Client: Here are my target and my starting nanobody.

The target, a glutathione binding-like protein from Aeromonas (possibly one domain of it): MITRSVHKQQAQIWFDKLDARLAEVPYIAGERFTIADILALCTIDFGKVVGLRITPEQPHLQDWHDRVSARSSAQA

The starting nanobody: QVQLQESGGGLVQAGGSLRLSCAASGSTIDNQLMTWYRQAPGKQREWVATMYRNGVLRYASSVEGRFTLSRDNAKNTVYLQMNSLKPEDTAVYYCNLLPGGRPYWGQGTQVTVSS

In silico complex, binder last:
């Protein structure tokens, strides 16, 4: 129980770090879309299975997720 | 080429009000992510409020109920109405816009709230 809460807290810290990065650059690796964005997207989407969500305090991460998800859908 | 200019900061007594403006050029603000941050000396930048692309508004708990976002598309400007100001609201306020996901920042406007 407490271990799951600690894991969610650690994941939210990582989300906060990604959000801060995406306030400065459009994609995880910088100026262009790369495999790093695909890996991050998959990781975040898997987190939804365990109730982990992007929060309102993470607007750049939410915007990035919306943009990258649209690209992945078009590539499929 | 995208430029943001914050204005409306100043010195005000506690309990007072200010309206900050973020005027954009080189990009429309319509359907854009627009965020206000603030940074007090010696502290990390703090999220204040966001207008999402779909028009949804979100506020930090420390300002909710006191601060209000709005926009004027004809003037290509977003506003932050700040009421019931407290000394802890003292900071440089920055606006941020993400056209196409690329972040642009203004230079900031100083808000000082005296007791």
């Amino acid at each position: 129980m407490i271990t799951r809460s600690v894991h969610k807290q650690q994941a939210q810290i990582w989300f906060d770090k990604l959000d801060a990065r995406l306030a400065e650059v459009p994609y995880i690796a910088g100026e262009r879309f790369t495999i790093a964005d695909i890996l991050a997207l998959c990781t975040i989407d898997f987190g939804k299975v365990v109730g982990l969500r992007i929060t309102p305090e993470q607007p750049h991460l939410q915007d990035w997720h919306d943009r990258v998800s649209a690209r992945s859908s078009a590539q499929a | 080429q995208v430029q943001l200019q914050e204005s409306g900061g100043g010195l005000v007594q506690a309990g007072g009000s200010l309206r900050l403006s973020c005027a954009a050029s080189g990009s429309t603000i319509d359907n854009q992510l627009m965020t206000w941050y603030r940074q007090a000396p010696g502290k990390q930048r703090e999220w204040v409020a966001t207008m999402y692309r779909n028009g949804v508004l979100r506020y930090a708990s420390s300002v909710e109920g006191r601060f209000t976002l709005s926009r004027d598309n004809a003037k290509n400007t977003v506003y932050l109405q700040m009421n019931s100001l407290k000394p802890e609201d003292t900071a440089v306020y920055y606006c941020n816009l993400l056209p196409g996901g690329r972040p642009y920042w203004g230079q900031g406007t100083q808000v000082t709230v005296s007791s």

Where do they meet?

Consultant: The site has two parts, a target stretch from Pro56 to Arg67 that includes Pro59, His60 and Asp63, and another around Ala23 to Pro26, with Glu31 nearby. The binder meets them with its three CDR loops and several framework residues. Numbering is sequential along each chain, not an antibody scheme. All structures and outcomes here are computed predictions, untested by experiment.

Client: What does p.Leu98Ile do?

Consultant: Leu98, in CDR3, rests against the target's His60. The mutation is predicted to be neutral, so the starting design stays. Ile98 touches the target's Asp63 instead, apparently trading one modest contact for another.

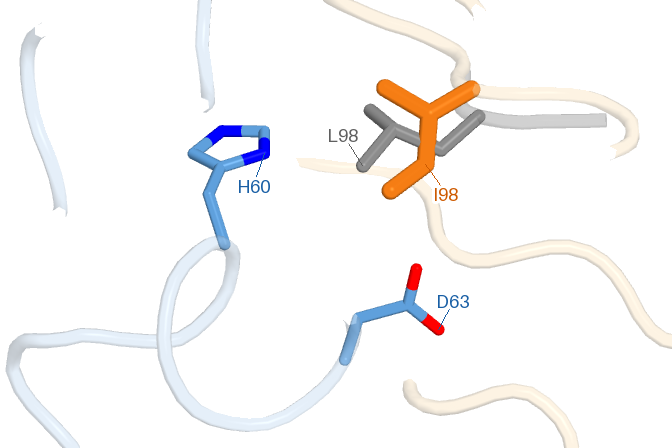
The p.Leu98Ile mutation near target His60 and Asp63, with the old side chain gray, the new one orange and target residues blue. Each close-up shows one of several predicted models, with close polar atoms joined by dashes; a bond that most other predictions lack is treated as absent in the text.

Client: And p.Asn54Asp/p.Gly101Tyr?

Consultant: Asn54, in CDR2, has no lasting target contact, and Gly101, in CDR3, only grazes the target's Pro26, Asp63 and Arg67. The pair is predicted to improve binding and becomes the best design so far. Tyr101 lies against target Pro26, Tyr27 and Arg67, and the binder's Asn96 gains a hydrogen bond to the backbone of target Ala23. Asp54 still makes no steady contact, so the ring is the likelier contributor, though this mutant cannot separate them.

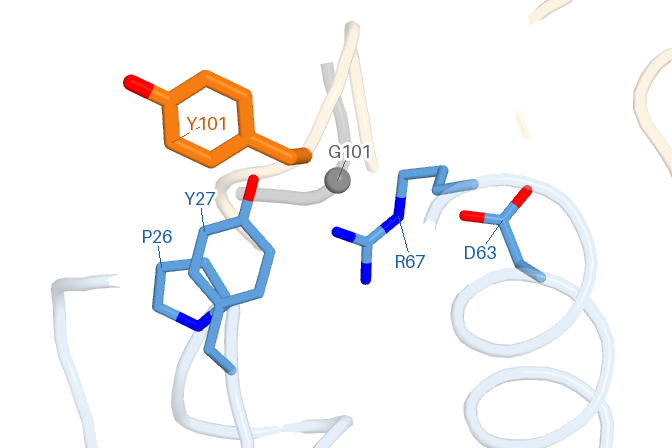
The p.Gly101Tyr mutation with target Pro26, Tyr27, Asp63 and Arg67.

Client: Building on that, what about p.Leu33Tyr/p.Tyr52Glu?

Consultant: Leu33, in CDR1, contacts target His60 and Asp63. Tyr52, in CDR2, covers target Pro59 and hydrogen-bonds to the backbone of Pro56. This mutant is predicted to impair binding severely, and no reliable complex emerges. Losing a ring and bringing negative charge to an acidic surface could be costly, but either mutation may be responsible.

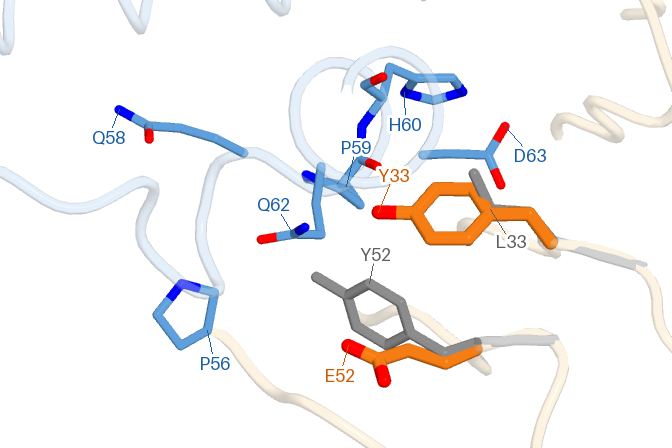
The p.Leu33Tyr/p.Tyr52Glu mutant laid onto the earlier pose, near target Pro56, Pro59, His60 and Asp63.

Client: How does p.Leu33Phe fare?

Consultant: It replaces the same leucine beside target His60 and Asp63, and is predicted to be beneficial, making it the best design so far. Phe33 keeps both contacts and adds target Pro59. A flat, nonpolar ring probably covers the proline and histidine more fully than leucine can.

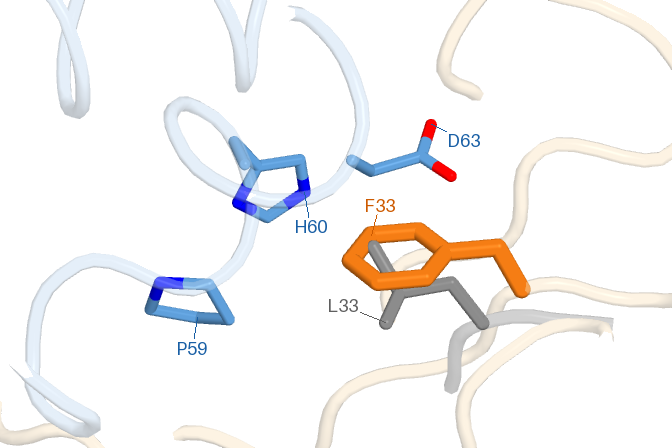
The p.Leu33Phe mutation with target Pro59, His60 and Asp63.

Client: What happens with p.Phe33Val/p.Thr35Asp?

Consultant: Phe33 spans target Pro59, His60 and Asp63, and Thr35, also in CDR1, touches His60. The change is predicted to diminish binding sharply. The nanobody docks differently, with Val33 on target Pro26 and Asp35 only brushing Tyr27 and Arg67. Less bulk, an added charge, or both may undo the fit around the target's His60.

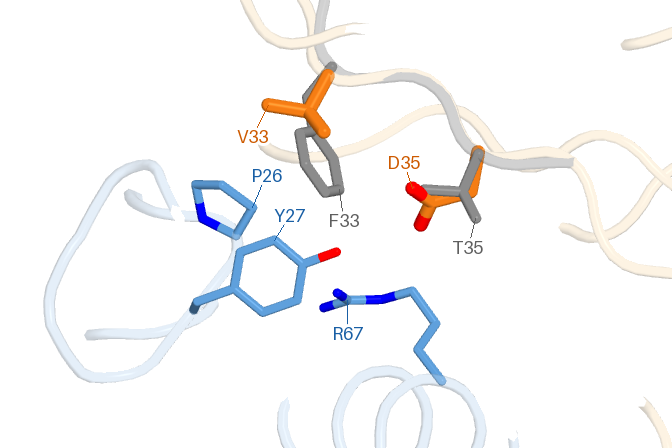
The p.Phe33Val/p.Thr35Asp mutant near target Pro26, Tyr27 and Arg67, with the old binder laid onto the new pose.

Client: And p.Phe33Met/p.Tyr101Gly?

Consultant: In the best design so far, Phe33 has those three contacts and Tyr101 leans on target Arg67. This pair is predicted to be deleterious. Met33 reaches the same residues as phenylalanine, but Gly101 hardly touches the target, and hydrogen bonds vanish from binder Asn96 to target His60 and from binder Trp105 to target Glu24. The missing tyrosine may matter more, although the two effects are mixed.

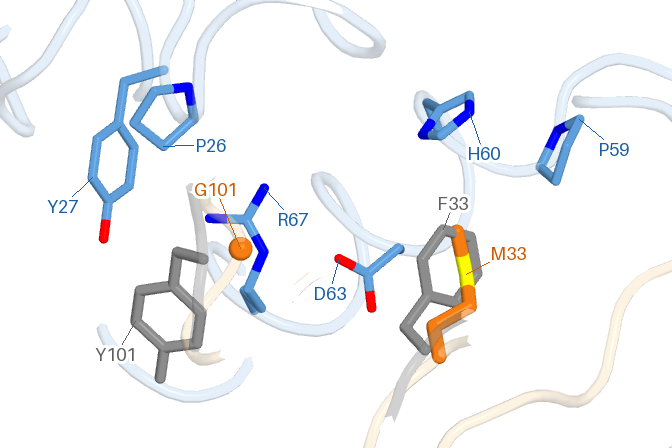
The p.Phe33Met/p.Tyr101Gly mutations with target Pro26, Pro59, His60, Asp63 and Arg67.

Client: What about p.Asn96His/p.Tyr101Ser?

Consultant: Asn96, in CDR3, hydrogen-bonds to both the target's Ala23 backbone and His60, while Tyr101 contacts target Arg67. Together the mutations are predicted to impair binding greatly. His96 keeps the backbone bond but merely presses against His60, and Ser101 just skims target Pro26. The salt bridge from binder Arg45 to target Glu24 also goes. Crowding at 96 and lost coverage at 101 could both contribute.

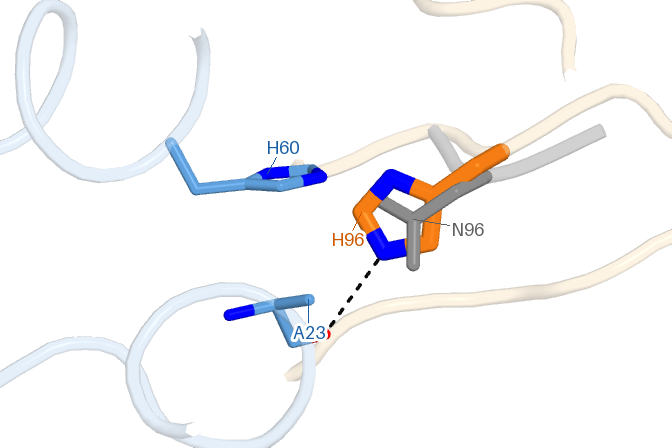
The p.Asn96His mutation with target Ala23 and His60.

Client: How about p.Tyr52Ile/p.Arg53Leu?

Consultant: Tyr52 sits on target Pro59 and Gln62. Arg53, its CDR2 neighbor, forms a salt bridge with target Asp63, though it also lies near the like-charged Arg67. The mutant is predicted to be strongly deleterious, with no dependable docking. It removes a ring and a charge pair at once, and either loss might account for that.

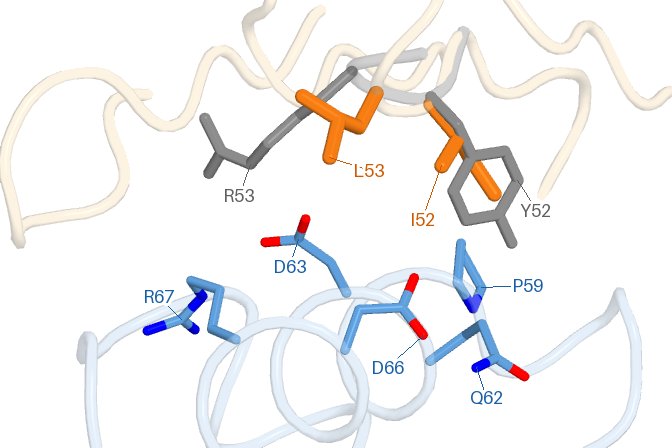
The p.Tyr52Ile/p.Arg53Leu mutant laid onto the earlier pose, near target Pro59, Gln62, Asp63 and Arg67.

Client: And p.Thr35Leu/p.Tyr52Phe?

Consultant: Thr35 touches target His60, and Tyr52 touches target Pro59 and Gln62. The combination is predicted to diminish binding drastically, leaving the nanobody's placement uncertain. Leucine may be too large beside the histidine, but the tyrosine's hydroxyl disappears too, so the cause is unresolved.

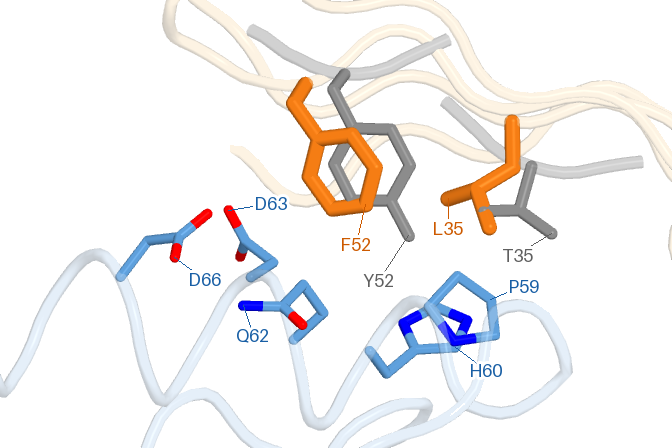
The p.Thr35Leu/p.Tyr52Phe mutations with target Pro59, His60, Gln62 and Asp63.

Client: What does p.Tyr101Gly do alone?

Consultant: It removes the ring lying against target Arg67, and is predicted to impair binding. Gly101 makes only glancing contact with target Pro26 and Arg67, which suggests that covering this patch is useful. This loss could also explain the p.Phe33Met/p.Tyr101Gly result, leaving methionine's own effect unclear.

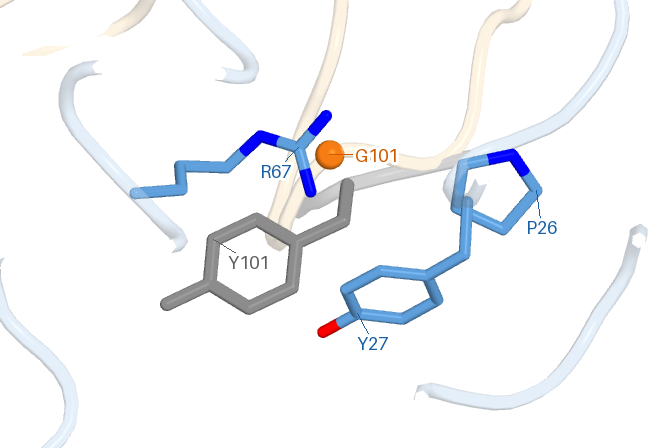
The p.Tyr101Gly mutation with target Pro26, Tyr27 and Arg67.

Client: What about p.Gln32Arg?

Consultant: Gln32, in CDR1, makes no sustained contact with the target. The mutation is predicted to be highly deleterious, and no convincing complex forms. The contacts do not explain this; an effect on the loop carrying Phe33 is only a guess.

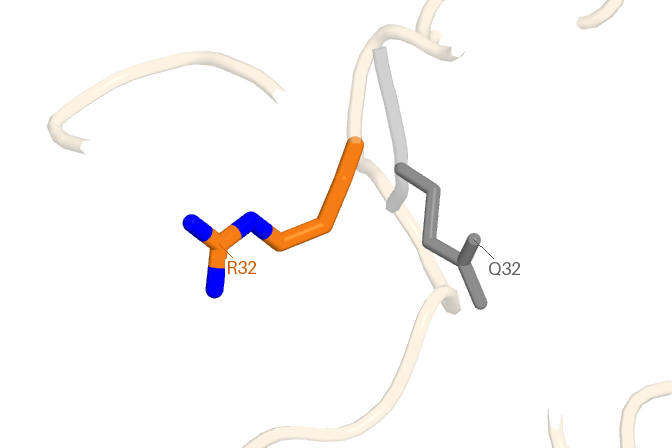
The p.Gln32Arg mutant laid onto the earlier pose, with no target residue close enough to draw.

Client: And p.Phe33Tyr?

Consultant: That adds a hydroxyl to the ring resting on target Pro59, His60 and Asp63. It is predicted to impair binding severely, with no trustworthy pose. The hydroxyl may lack room, or be buried without a good partner. Tyrosine here could therefore suffice to explain the p.Leu33Tyr/p.Tyr52Glu outcome.

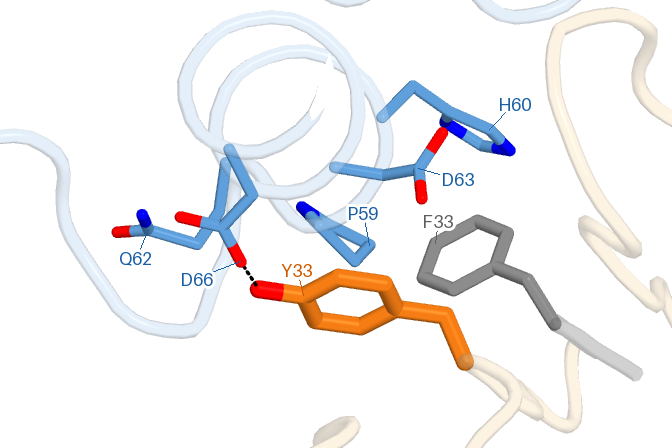
The p.Phe33Tyr mutation with target Pro59, His60, Gln62, Asp63 and Asp66.

Client: How does p.Phe33Trp/p.Asn96Asp fare?

Consultant: Both binder residues meet target His60, Phe33 by packing and Asn96 by a hydrogen bond, alongside its bond to the target's Ala23 backbone. The pair is predicted to diminish binding steeply, and the nanobody finds no clear position. Tryptophan may be oversized, or the new charge unwelcome.

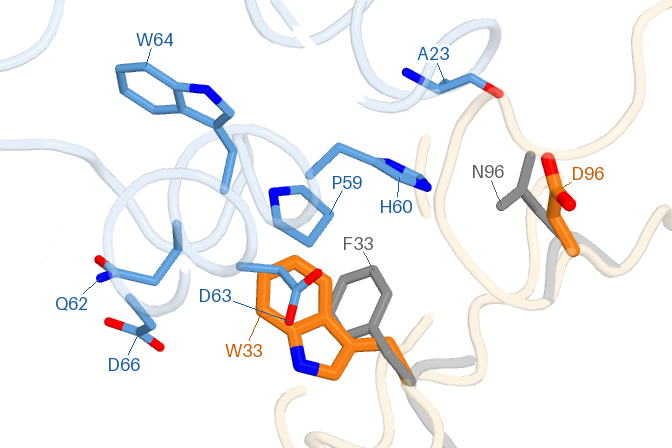
The p.Phe33Trp/p.Asn96Asp mutant laid onto the earlier pose, near target Ala23, Pro59, His60 and Asp63.

Client: And p.Asn96Asp by itself?

Consultant: It replaces the amide that links target Ala23 and His60. Even alone it is predicted to be strongly deleterious, again without a reliable complex. Aspartate has nearly the same shape but cannot donate a hydrogen bond to a backbone carbonyl, and it brings negative charge to an acidic site. The preceding mutant therefore says little about tryptophan.

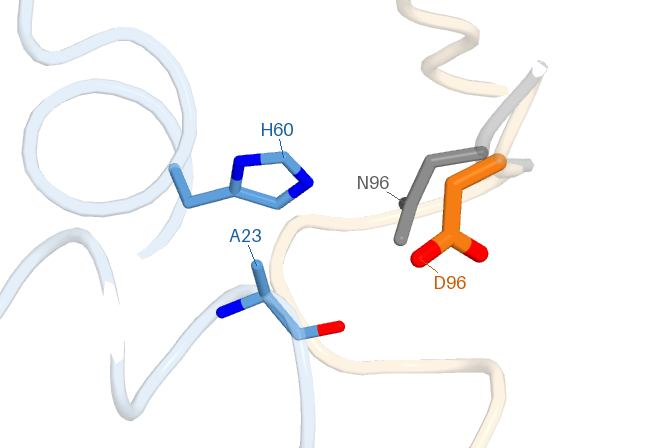
The p.Asn96Asp mutant laid onto the earlier pose, near target Ala23 and His60.

Client: What about p.Thr35Arg/p.Tyr52Asn?

Consultant: Thr35 adjoins target His60, and Tyr52 covers target Pro59 and Gln62. This mutant is predicted to impair binding greatly and yields no credible docking. Arginine may crowd the histidine, while asparagine offers the proline little surface. Their shares cannot be separated.

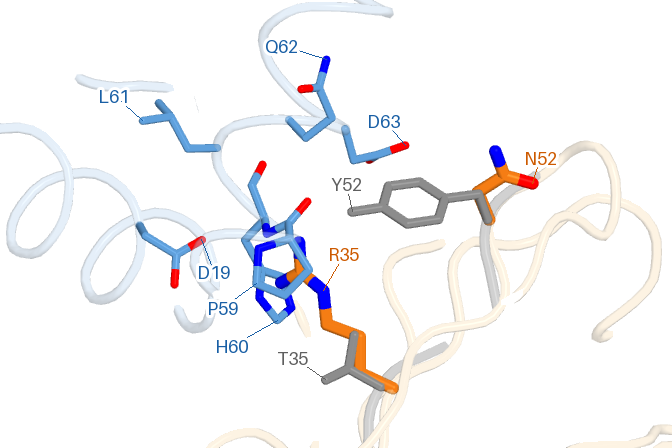
The p.Thr35Arg/p.Tyr52Asn mutant laid onto the earlier pose, near target Asp19, Pro59, His60 and Gln62.

Client: And p.Arg53Leu alone?

Consultant: Arg53 pairs with target Asp63 while sitting near target Arg67. Replacing it is predicted to diminish binding sharply, and the pose becomes uncertain. The salt bridge apparently outweighs any repulsion from Arg67, and its loss could be enough to explain p.Tyr52Ile/p.Arg53Leu.

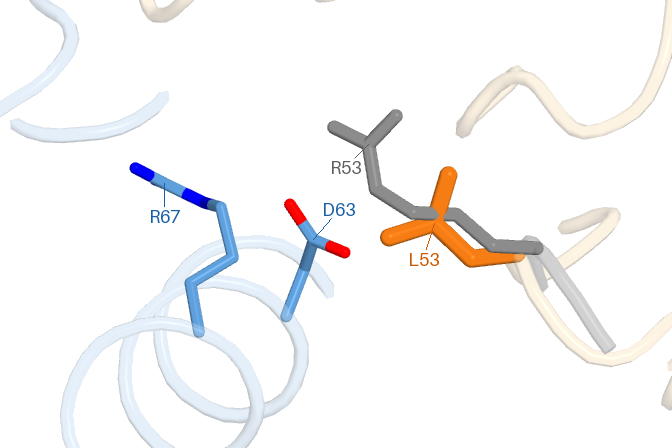
The p.Arg53Leu mutant laid onto the earlier pose, near target Asp63 and Arg67.

Client: What does p.Tyr52Phe do alone?

Consultant: It takes the hydroxyl off the ring contacting target Pro59 and Gln62, and is predicted to be deleterious. Phe52 keeps both contacts, so packing does not explain the drop. The hydroxyl may offer a polar interaction, perhaps the bond to the target's Pro56 backbone seen in an earlier design. The loss is milder than with p.Thr35Leu/p.Tyr52Phe, suggesting that Leu35 adds its own penalty.

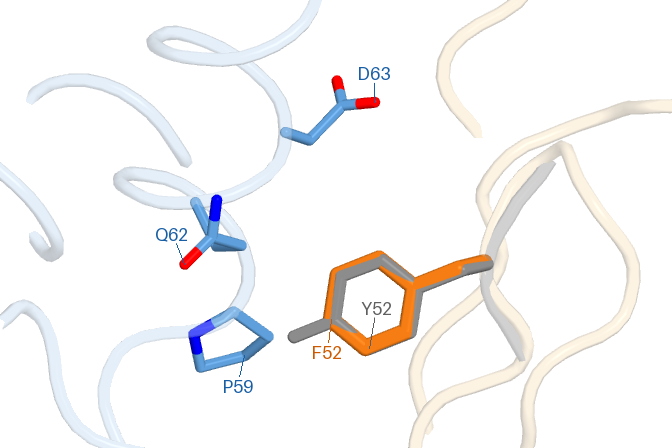
The p.Tyr52Phe mutation with target Pro59, Gln62 and Asp63.

Client: And p.Leu98Phe/p.Tyr101Gly?

Consultant: In the best design so far, Leu98 only grazes target His60 and Asp63, while Tyr101 rests on target Arg67. The pair is predicted to boost binding and takes the lead. Phe98 lies against target Pro26 and Arg67, with Gly101 just brushing Pro26. The binder's Arg102 also gains contact with that proline, though its Arg45 loses the salt bridge to target Glu24. Since p.Tyr101Gly alone is predicted to impair binding, the gain points to Phe98, which seems to take over the tyrosine's job.

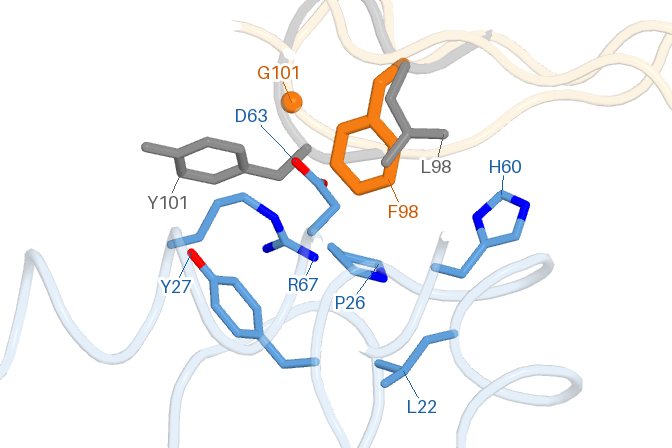
The p.Leu98Phe/p.Tyr101Gly mutations with target Pro26, Tyr27, His60, Asp63 and Arg67.

Client: Which design is best overall?

Consultant: That one. It carries p.Leu33Phe/p.Asn54Asp/p.Leu98Phe, with position 101 back to the original glycine. It is predicted to improve binding greatly over the start, although the modelled interface is only moderately confident.

Its sequence: QVQLQESGGGLVQAGGSLRLSCAASGSTIDNQFMTWYRQAPGKQREWVATMYRDGVLRYASSVEGRFTLSRDNAKNTVYLQMNSLKPEDTAVYYCNLFPGGRPYWGQGTQVTVSS

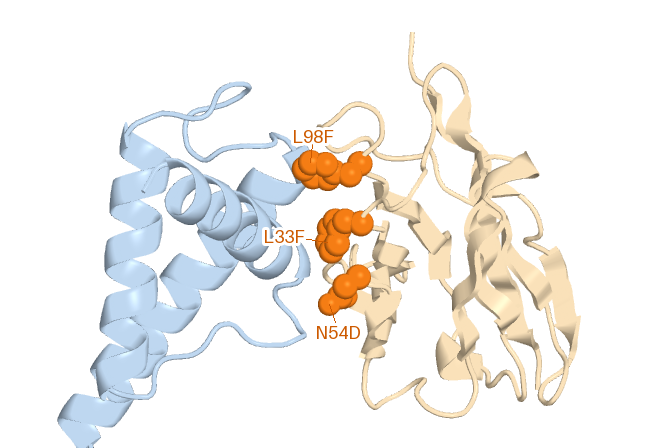
The whole final complex, with the target pale blue, the binder pale orange and side chains that differ from the start as orange spheres.

Client: So what does this target want from a binder?

Consultant: The predictions favor two aromatic contacts: phenylalanine at binder position 33 over target Pro59, His60 and Asp63, and a ring against target Pro26 and Arg67, best supplied here by Phe98 with glycine at 101. Rings at both 98 and 101 are untested.

Around these, they favor tyrosine at 52 on target Pro59 and Gln62, arginine at 53 to pair with target Asp63, and asparagine's neutral amide at 96 for the target's Ala23 backbone. Keeping the small Thr35 looks prudent, though it is never changed alone, and Asp54 has no demonstrated role.

Other binder contacts are never mutated, so their importance is inferred from the structure. Tyr37 hydrogen-bonds to target His60, Trp47 and Thr50 contact target Pro59, Arg102 pairs with target Glu31, and Pro103 and Trp105 cover the target's surface around Ala23 and Glu24.

The predictions argue against tyrosine at 33, aspartate at 96, leucine at 53, arginine at 32, dropping the hydroxyl at 52, and leaving the target's Pro26 and Arg67 without a ring to cover them.